An exposed phenylalanine on a β-strand is the most distinctive residue of this site, an aromatic patch amid mostly polar neighbors. It belongs to a MarR family transcriptional regulator from Bacillota (possibly just one domain of it), and the binder is an 85-residue minibinder. The structures and binding effects described here all come from a prediction model, so treat them as plausible estimates and not as measurements.

Target sequence: MKKTFLMAIYPYLLKQYNIMFETIQKKYQITQIEIDVLAFLANNPEYHHAQDIVNIRGISKAYVSCSLDKLVKRGLVERQVDNENRRCNCLFVTPYANELIKEIRAVQDNYNEIAYQGLSDQDKEQFNRLISQIYENLGGNNNE

Starting binder: GSLASSPDLKTPEGRELALKEAAEGLEEILKNPDEYKLENIEALKELLEKAKNAKTASEKRFALRKFYQQYNYAVATPKGKEYDF

A model of the two together, with the target as the first chain:
């Protein structure tokens, strides 16, 4: 087997992740990008702005904006604007999304169980440390 | 406990009910604090204090909605559990 580099295998890993959501996409008539946006907000509760999703998740601004409009129209995400002393277009997951989020998280759990099969807790910790260093070297961080 | 439905945060009565439910949710987590991540517990405490001390309806709604999202996440991610985005 040829030795793998992150850049050679990453598109395959992403493809396998997305395939696992096909049942959710059909059940809820929701796209993968909409799932990704909703999951990001649910799993990263300190982030409330569309630009956070763009910067951290790496989804284009146009796709994030389009996806948010659809999620808001369906009542899964709510925008709250504060007009008193500042403008704030903050994004909140609504309770109406609770069942969808549970299903999304169940798929994420199953993906992680399959993908990390045979790895010890120490292996996973080391992998996370190494990939985080690479991410930071490439300019990745939680830039607000 | 999950905060499965939100009171109407546009009304004072809804905000007070949500505040009560938020306090009850945090109290439940604190019965077994070792099961939860410290940073999630601290975030919930901070958000509850912001909601209690909010000077406007808008500030109280903000804090309560942030509490709801943080609470849902905290319950879903006990120690040893993470989600990739």
């Amino acid at each position: 087997m040829k030795k793998t580099f992150l850049m050679a295998i990453y598109p395959y890993l992403l493809k396998q992740y997305n395939i696992m959501f096909e049942t959710i996409q059909k059940k809820y008539q929701i796209t993968q990008i909409e799932i990704d946006v909703l999951a990001f907000l649910a799993n990263n509760p300190e982030y409330h702005h569309a630009q956070d999703i763009v910067n951290i998740r790496g989804i284009s601004k146009a796709y994030v904006s389009c996806s948010l409009d659809k999620l808001v129209k369906r009542g899964l995400v709510e925008r709250q604007v504060d007009n008193e002393n500042r403008r704030c277009n903050c994004l909140f997951v609504t309770p109406y999304a609770n069942e969808l989020i549970k299903e999304i998280r169940a798929v994420q759990d199953n993906y992680n169980e399959i993908a990390y099969q045979g790895l010890s807790d120490q292996d996973k910790e080391q992998f996370n440390r190494l990939i985080s260093q690479i991410y930071e070297n490439l300019g990745g961080n939680n830039n607000e | 406990g999950s905060l499965a439905s939100s009171p109407d945060l546009k009304t004072p009565e809804g905000r007070e009910l949500a505040l009560k439910e938020a306090a009850e949710g945090l109290e439940e987590i604190l019965k077994n604090p070792d099961e939860y991540k410290l940073e999630n517990i601290e975030a919930l405490k901070e958000l509850l204090e912001k909601a209690k001390n909010a000077k406007t309806a808008s500030e109280k709604r903000f804090a309560l909605r942030k509490f709801y999202q943080q609470y849902n996440y905290a319950v879903a991610t006990p120690k040893g559990k993470e989600y990739d985005f």

That phenylalanine is the target's Phe92. The binder lays its third helix across it, with Phe62, Arg65, Lys66 and Gln69 on or near the target's strands. Farther along, binder Tyr73 meets target Asn43 and Pro45, and the binder's C-terminal loop reaches target Arg105, Gln108 and Asp109. All mutations are in the binder, and each mutant is built on, and compared with, the best design so far.

Ser58Ile, Tyr73His, Lys81Arg and Phe85His together give a large predicted loss. The model cannot place this mutant reliably, so there are no new contacts to read. Ser58 has no steady partner to lose, but Tyr73 rests on target Asn43 and Pro45, Lys81 pairs with target Asp109, and Phe85 lies against target Phe40, Ile56 and Arg57. Trading two hydrophobic rings for smaller, more polar histidines may be costly, though no single mutation can be blamed.

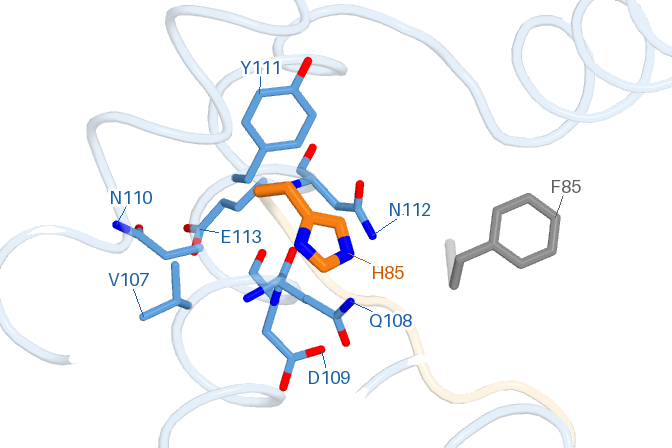
Phe85His, laid onto the earlier design's pose near target Val107 to Glu113, with the old side chain gray, the new one orange and target residues blue. Only one of the repeated predictions is pictured each time, with dashes for its possible hydrogen bonds; some don't hold up in repeat predictions, and the text doesn't count them.

With Ser5Gly, Tyr73Met, Lys81Tyr and Phe85Leu, the modelled interaction gets much weaker, and again no trustworthy complex emerges. Methionine and leucine are hydrophobic but lack the flat faces of the rings they replace, and tyrosine at 81 cannot form the salt bridge to target Asp109. Any of these could contribute.

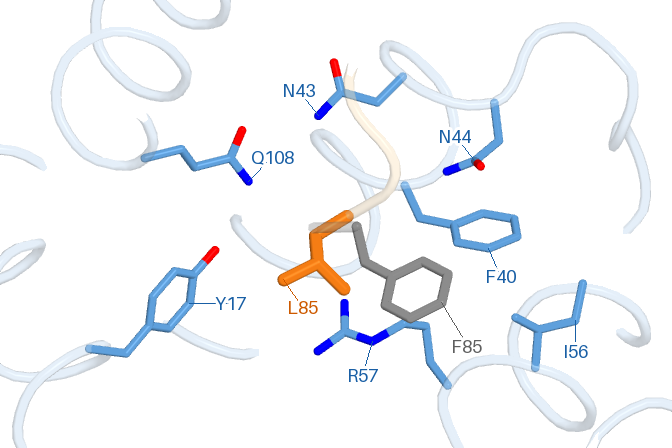
Phe85Leu, with target Tyr17, Phe40, Ile56 and Arg57.

Ser5Ala on its own leaves predicted binding essentially unchanged. This position in the binder's N-terminal loop makes no lasting contact as either residue, so the hydroxyl appears dispensable.

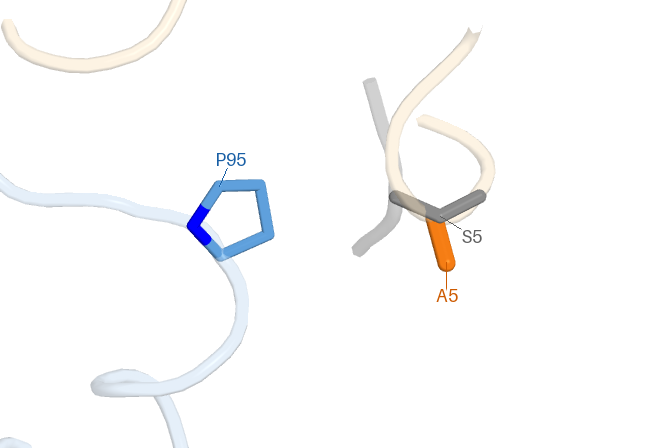
Ser5Ala, with target Pro95.

The combination of Ser6Gly, Phe62Leu, Asn72Leu and Lys81Tyr ranks worse. Leu62 still reaches target Gln80 and Cys90, exchanging Asp82 for Phe92. Leu72 gives up a hydrogen bond to target Arg105, Tyr81 loses the salt bridge to target Asp109, and binder Ala76 comes away from Arg105. A new backbone hydrogen bond from binder Asp84 to target Asn44 apparently does not compensate. I suspect the lost polar pairings, but they are not tested separately.

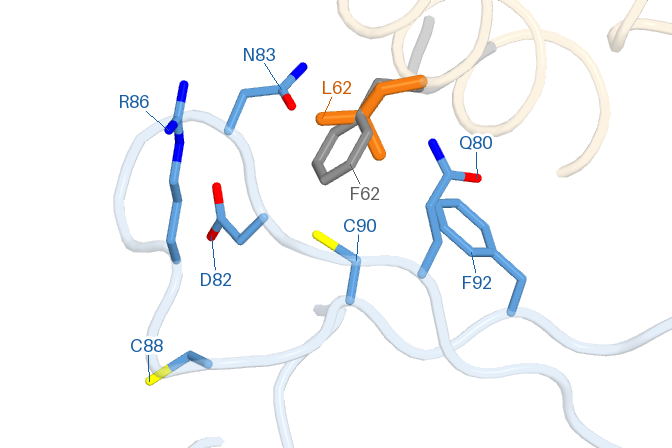
Phe62Leu, with target Gln80, Asp82, Cys90 and Phe92.

Tyr73Asn alone is disfavored by the calculation. The asparagine keeps contact with target Pro45 and even hydrogen bonds to the backbone of target Asn43, but it no longer lies against that residue as the ring does. Broad surface contact seems to be worth more here than an added hydrogen bond.

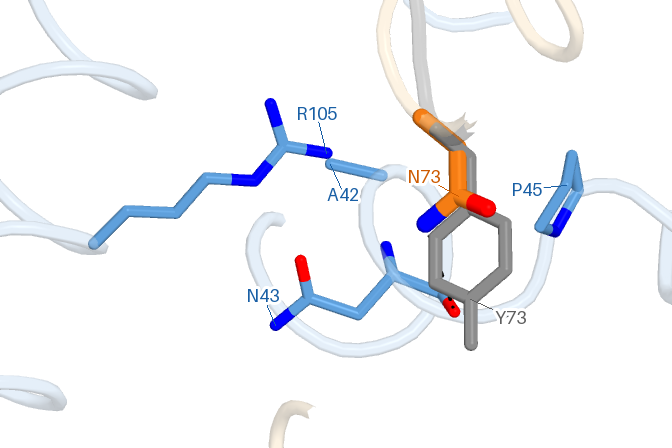
Tyr73Asn, with target Ala42, Asn43, Pro45 and Arg105.

Predicted binding is sharply reduced by Arg65Asn, Gln69Met, Tyr73Glu and Ala76Phe, which leave the binder without a dependable placement. Asparagine cannot keep Arg65's salt bridge to target Glu78, and methionine cannot reproduce Gln69's hydrogen bonds to the backbone of target Leu41 and Val93. The ring at 73 also goes, while a bulky one arrives beside target Arg105. Their effects cannot be untangled.

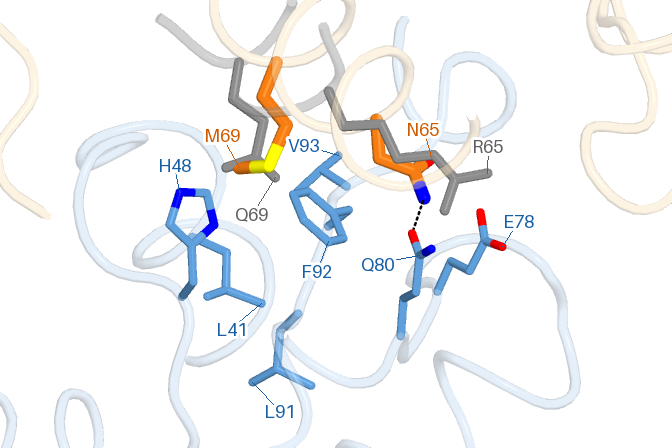
Gln69Met and Arg65Asn, with target Leu41, Glu78, Phe92 and Val93.

Tyr68Thr ranks about the same. Although this position is on the binder's interface helix, neither side chain holds a steady contact with the target at this stage, which probably explains the tolerance.

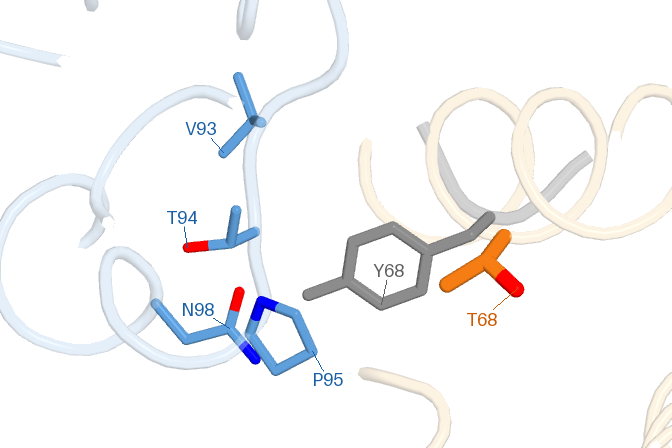
Tyr68Thr, with target Val93, Thr94, Pro95 and Asn98.

Arg65Ser produces a predicted gain. Arginine forms a salt bridge with target Glu78 and leans on target Phe92, while serine keeps the Phe92 contact and hydrogen bonds to target Gln80. Binder Arg61 now takes over the Glu78 salt bridge, and binder Asn72 adds a hydrogen bond to target Asn98. The smaller residue may let the helix settle against the strands while a neighbor supplies the charge. This mutant becomes the best design so far.

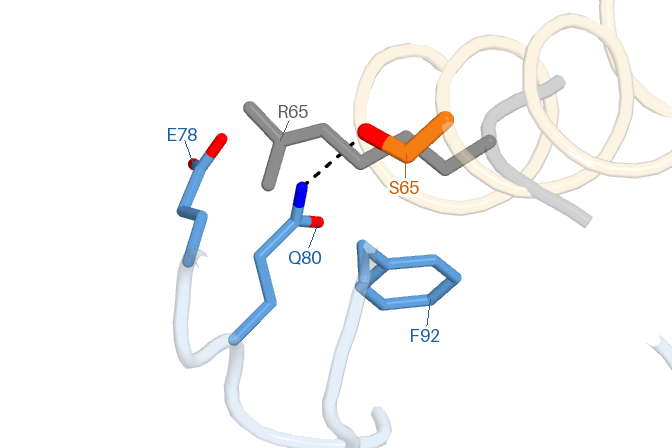
Arg65Ser, with target Glu78, Gln80 and Phe92.

Next come Leu3Arg, Ser58Asn, Glu59Gln and Arg61Ala, and the modelled interaction gets weaker. Some of the changes look helpful: Asn58 hydrogen bonds to target Asn83, and Gln59 removes a negative charge near target Glu84. Position 3 only grazes the target either way. Ala61, however, loses the salt bridge to target Glu78 and most of the contact with target Gln80, making it the likeliest cause among the four.

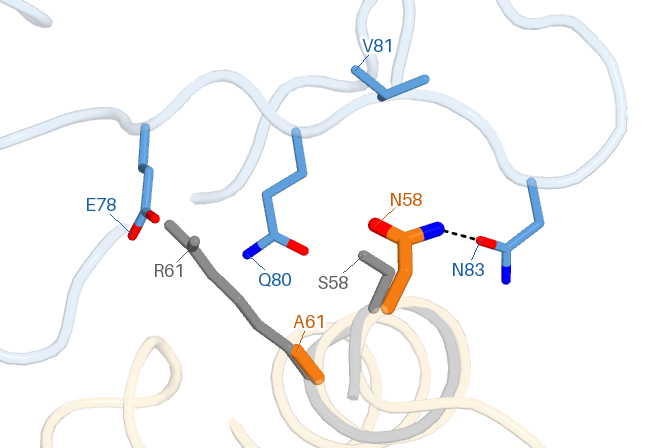
Ser58Asn and Arg61Ala, with target Glu78, Gln80, Val81 and Asn83.

Ala76Ser brings a predicted loss. The alanine's methyl group sits against target Arg105, and serine replaces that contact with a hydrogen bond. The bond from binder Asn72 to target Asn98 also disappears. An exposed hydrogen bond must compete with water, and serine suits a helix less well than alanine, so the trade may simply be a poor one.

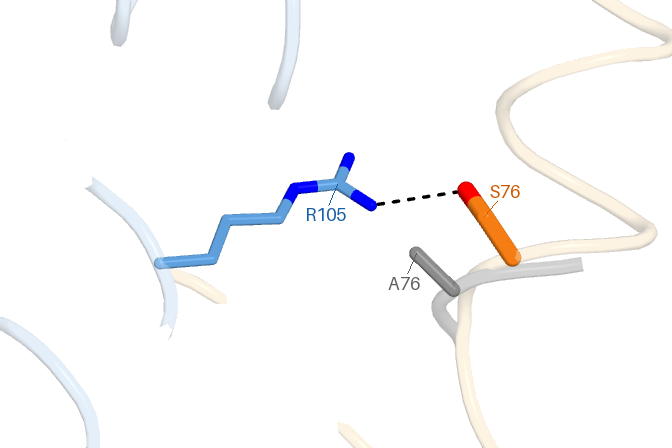
Ala76Ser, with target Arg105.

The mutant carrying Leu3Ile, Asn72Arg, Tyr73Leu and Lys81Arg ranks far worse, and the model finds no convincing way to dock it. Asn72 hydrogen bonds to target Asn98 and Arg105, so an arginine there could bring like charges together. Leu73 also removes the ring from target Asn43 and Pro45. Both are plausible causes, and neither is isolated.

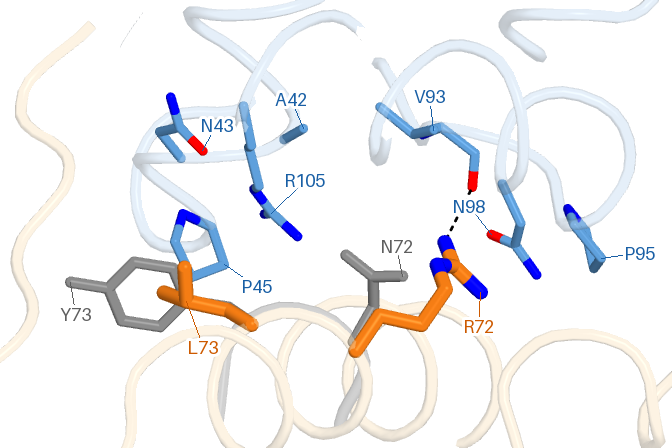
Tyr73Leu and Asn72Arg, with target Asn43, Pro45, Asn98 and Arg105.

Glu59Asp makes no real difference to predicted binding. The glutamate sits near the like-charged target Glu84, whereas the shorter aspartate hydrogen bonds to target Asn83. Meanwhile the bond from binder Asn72 to target Asn98 is lost. These changes may cancel, or each may count for little.

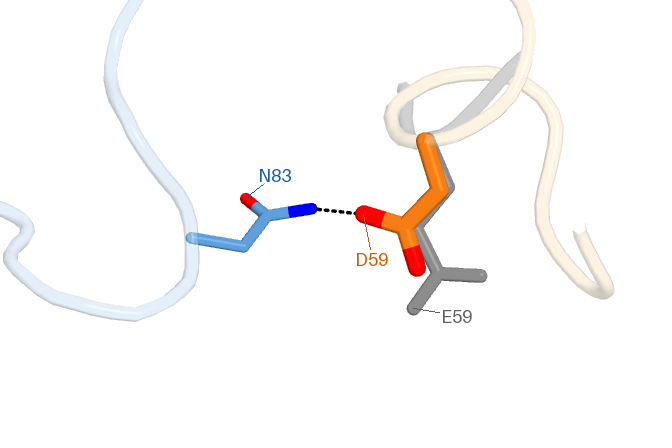
Glu59Asp, with target Asn83.

The calculation is similarly indifferent to Tyr73Phe. Phenylalanine covers target Asn43 and Pro45 just as tyrosine does. Set beside Tyr73Asn, this suggests that the ring matters and the hydroxyl does not. The bond from binder Asn72 to target Asn98 drops out here too, so its loss is unlikely to explain the Ala76Ser result by itself.

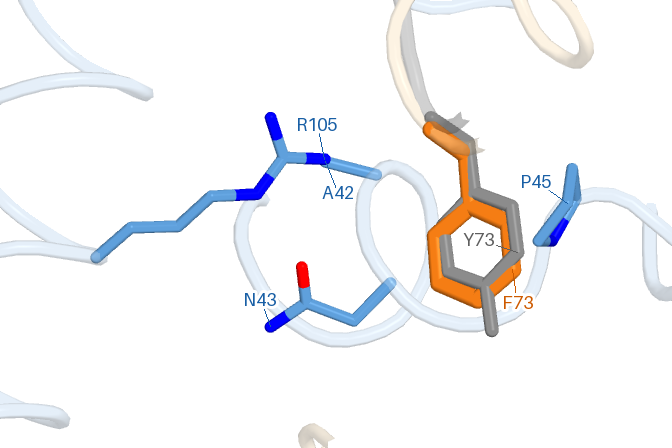
Tyr73Phe, with target Ala42, Asn43, Pro45 and Arg105.

Phe62Met, Tyr68Met, Gln69Lys and Tyr83Phe are strongly disfavored as a set. The binder adopts a different pose, in which Met62 leaves the target and Met68 lies on target Glu78, Gln80 and Phe92, away from Pro95, which Tyr68 now touches in the best design so far. Lys69 lacks the glutamine's hydrogen bonds to the target backbone. Phe83 keeps target Asn43 and Arg105 but loses Gln108 and Asp109, including the hydrogen bond to the latter. Those polar links may help hold the helix in register.

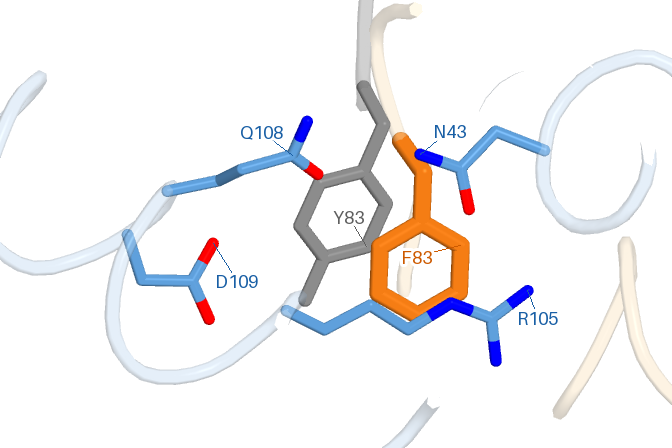
Tyr83Phe, with target Asn43, Arg105, Gln108 and Asp109.

With Ser58Arg, predicted binding stays about level. The serine only brushes target Asn83, and the arginine ends up near target Arg86. Like charges would normally repel, but at this edge of the interface, water may screen them.

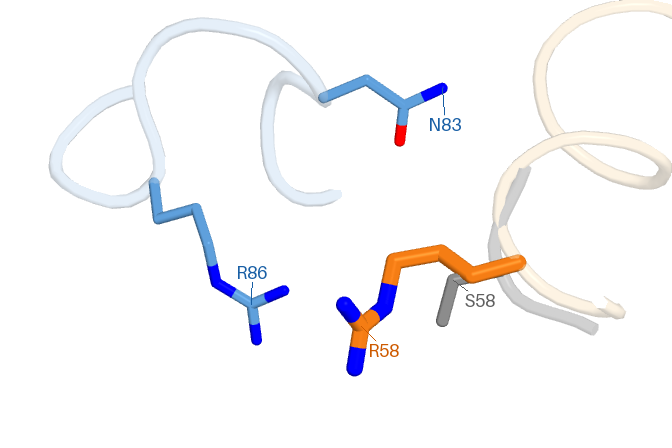
Ser58Arg, with target Asn83 and Arg86.

Gln69Asn improves predicted binding. Glutamine hydrogen bonds to the backbone of target Leu41 and Val93. Asparagine, one methylene shorter, gives up the Leu41 bond, keeps both its bond and its contact with Val93, and adds contact with target Phe92. A snugger fit against the strand seems to outweigh the lost bond. The best design so far now carries Arg65Ser and Gln69Asn.

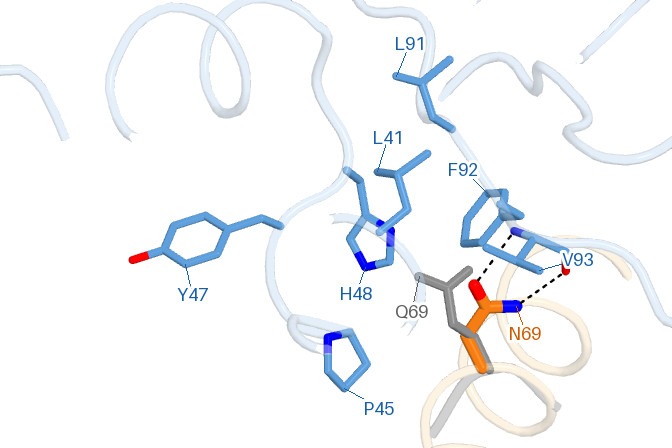
Gln69Asn, with target Leu41, Phe92 and Val93.

A large predicted loss follows from Leu17Ala, Leu38Pro, Lys66Ala and Pro78Lys. Lys66 lies along target His48 and Phe92, while alanine hardly reaches Phe92, and binder Phe62 loses touch with target Asp82. The other three positions have no steady target contact, so the contacts may not tell the whole story. A proline in the binder's second helix and a trimmed leucine in its first could disturb the fold itself.

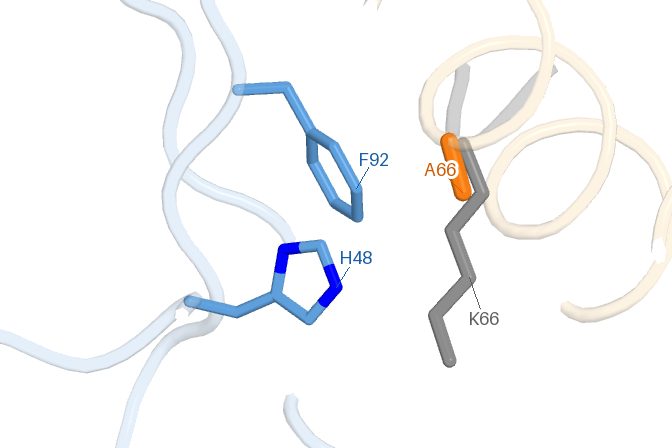
Lys66Ala, with target His48 and Phe92.

Ser2Pro, Phe62Asn, Lys66Ser and Gln70Arg together make the modelled interaction stronger. Phe62 rests on target Asp82, Cys90 and Phe92, whereas Asn62 hydrogen bonds to target Gln80, Asn83 and the backbone of Val81. Ser66 hydrogen bonds to target His48, which alanine's side chain cannot do. Gln70 only skims target Pro45, but Arg70 lies against it and forms a salt bridge with target Glu46. Pro2 stays clear of the target. The polar side chains seem well matched to this surface, though the credit belongs to the group. All four are carried into the best design so far.

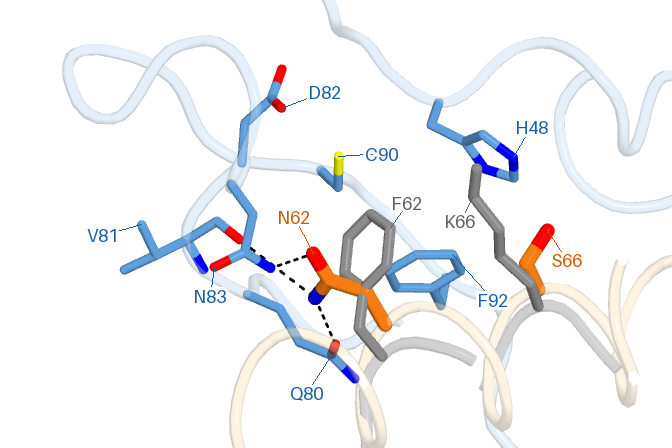
Phe62Asn and Lys66Ser, with target His48, Gln80, Val81, Asn83 and Phe92.

Asn69Asp, Arg70Gln, Ala76Gly and Tyr83Val rank far worse, with no reliable bound structure. Aspartate lacks the amide NH2 that can donate to the backbone of target Val93, and glutamine cannot form the salt bridge to target Glu46. Glycine removes the methyl against target Arg105, and valine has neither the reach nor the hydroxyl of Tyr83. The loss could come from any or all of them.

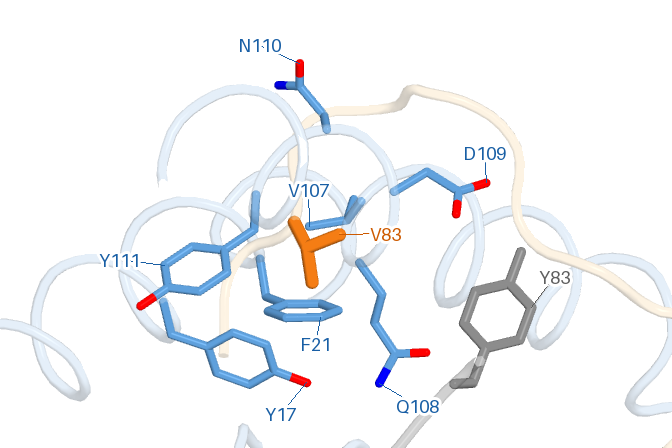
Tyr83Val, laid onto the earlier design's pose near target Tyr17, Phe21, Gln108 and Asp109.

The best design overall therefore carries Ser2Pro, Phe62Asn, Arg65Ser, Lys66Ser, Gln69Asn and Gln70Arg. Its predicted binding is far better than that of the starting binder, and the model is confident about its interface.

Final binder: GPLASSPDLKTPEGRELALKEAAEGLEEILKNPDEYKLENIEALKELLEKAKNAKTASEKRNALSSFYNRYNYAVATPKGKEYDF

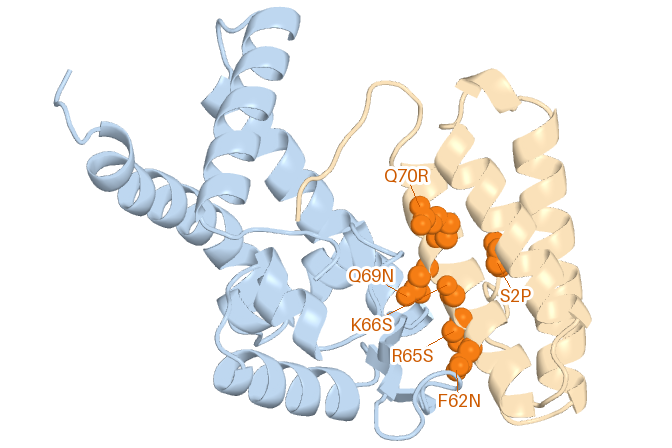
The whole final complex, with the target pale blue, the binder pale orange and the side chains that differ from the start shown as orange spheres.

So what does this target want? Along its strands, the predictions favor short polar side chains that sit close and make hydrogen bonds. The clearest evidence is for binder Ser65, by target Gln80 and Phe92, and binder Asn69, on target Phe92 and Val93. Binder Asn62 and Ser66 fit the same pattern, although they are only tested within a group. Positive charges appear useful where they meet target acids, with binder Arg61 at Glu78, Arg70 at Glu46 and Lys81 at Asp109, but none of these is tested alone.

Toward the end of the binder's helix, the predictions favor tyrosine or phenylalanine at 73, over target Asn43 and Pro45, and alanine at 76, against target Arg105. It also looks prudent to keep binder Asn72 on target Arg105, Tyr83 spanning target Asn43 to Asp109, and Phe85, which finishes against target Tyr17 and Arg57. Binder positions 5, 58, 59 and 68 tolerate the single mutations tried, though Tyr68 does contact target Thr94, Pro95 and Asn98 in the final design.

The calculation disfavors exchanging the nonpolar contacts at 73 and 76 for a small polar side chain, even when that adds a hydrogen bond. With less certainty, it argues against removing the amide at 69, shrinking the rings in the C-terminal loop, or putting proline inside one of the binder's helices.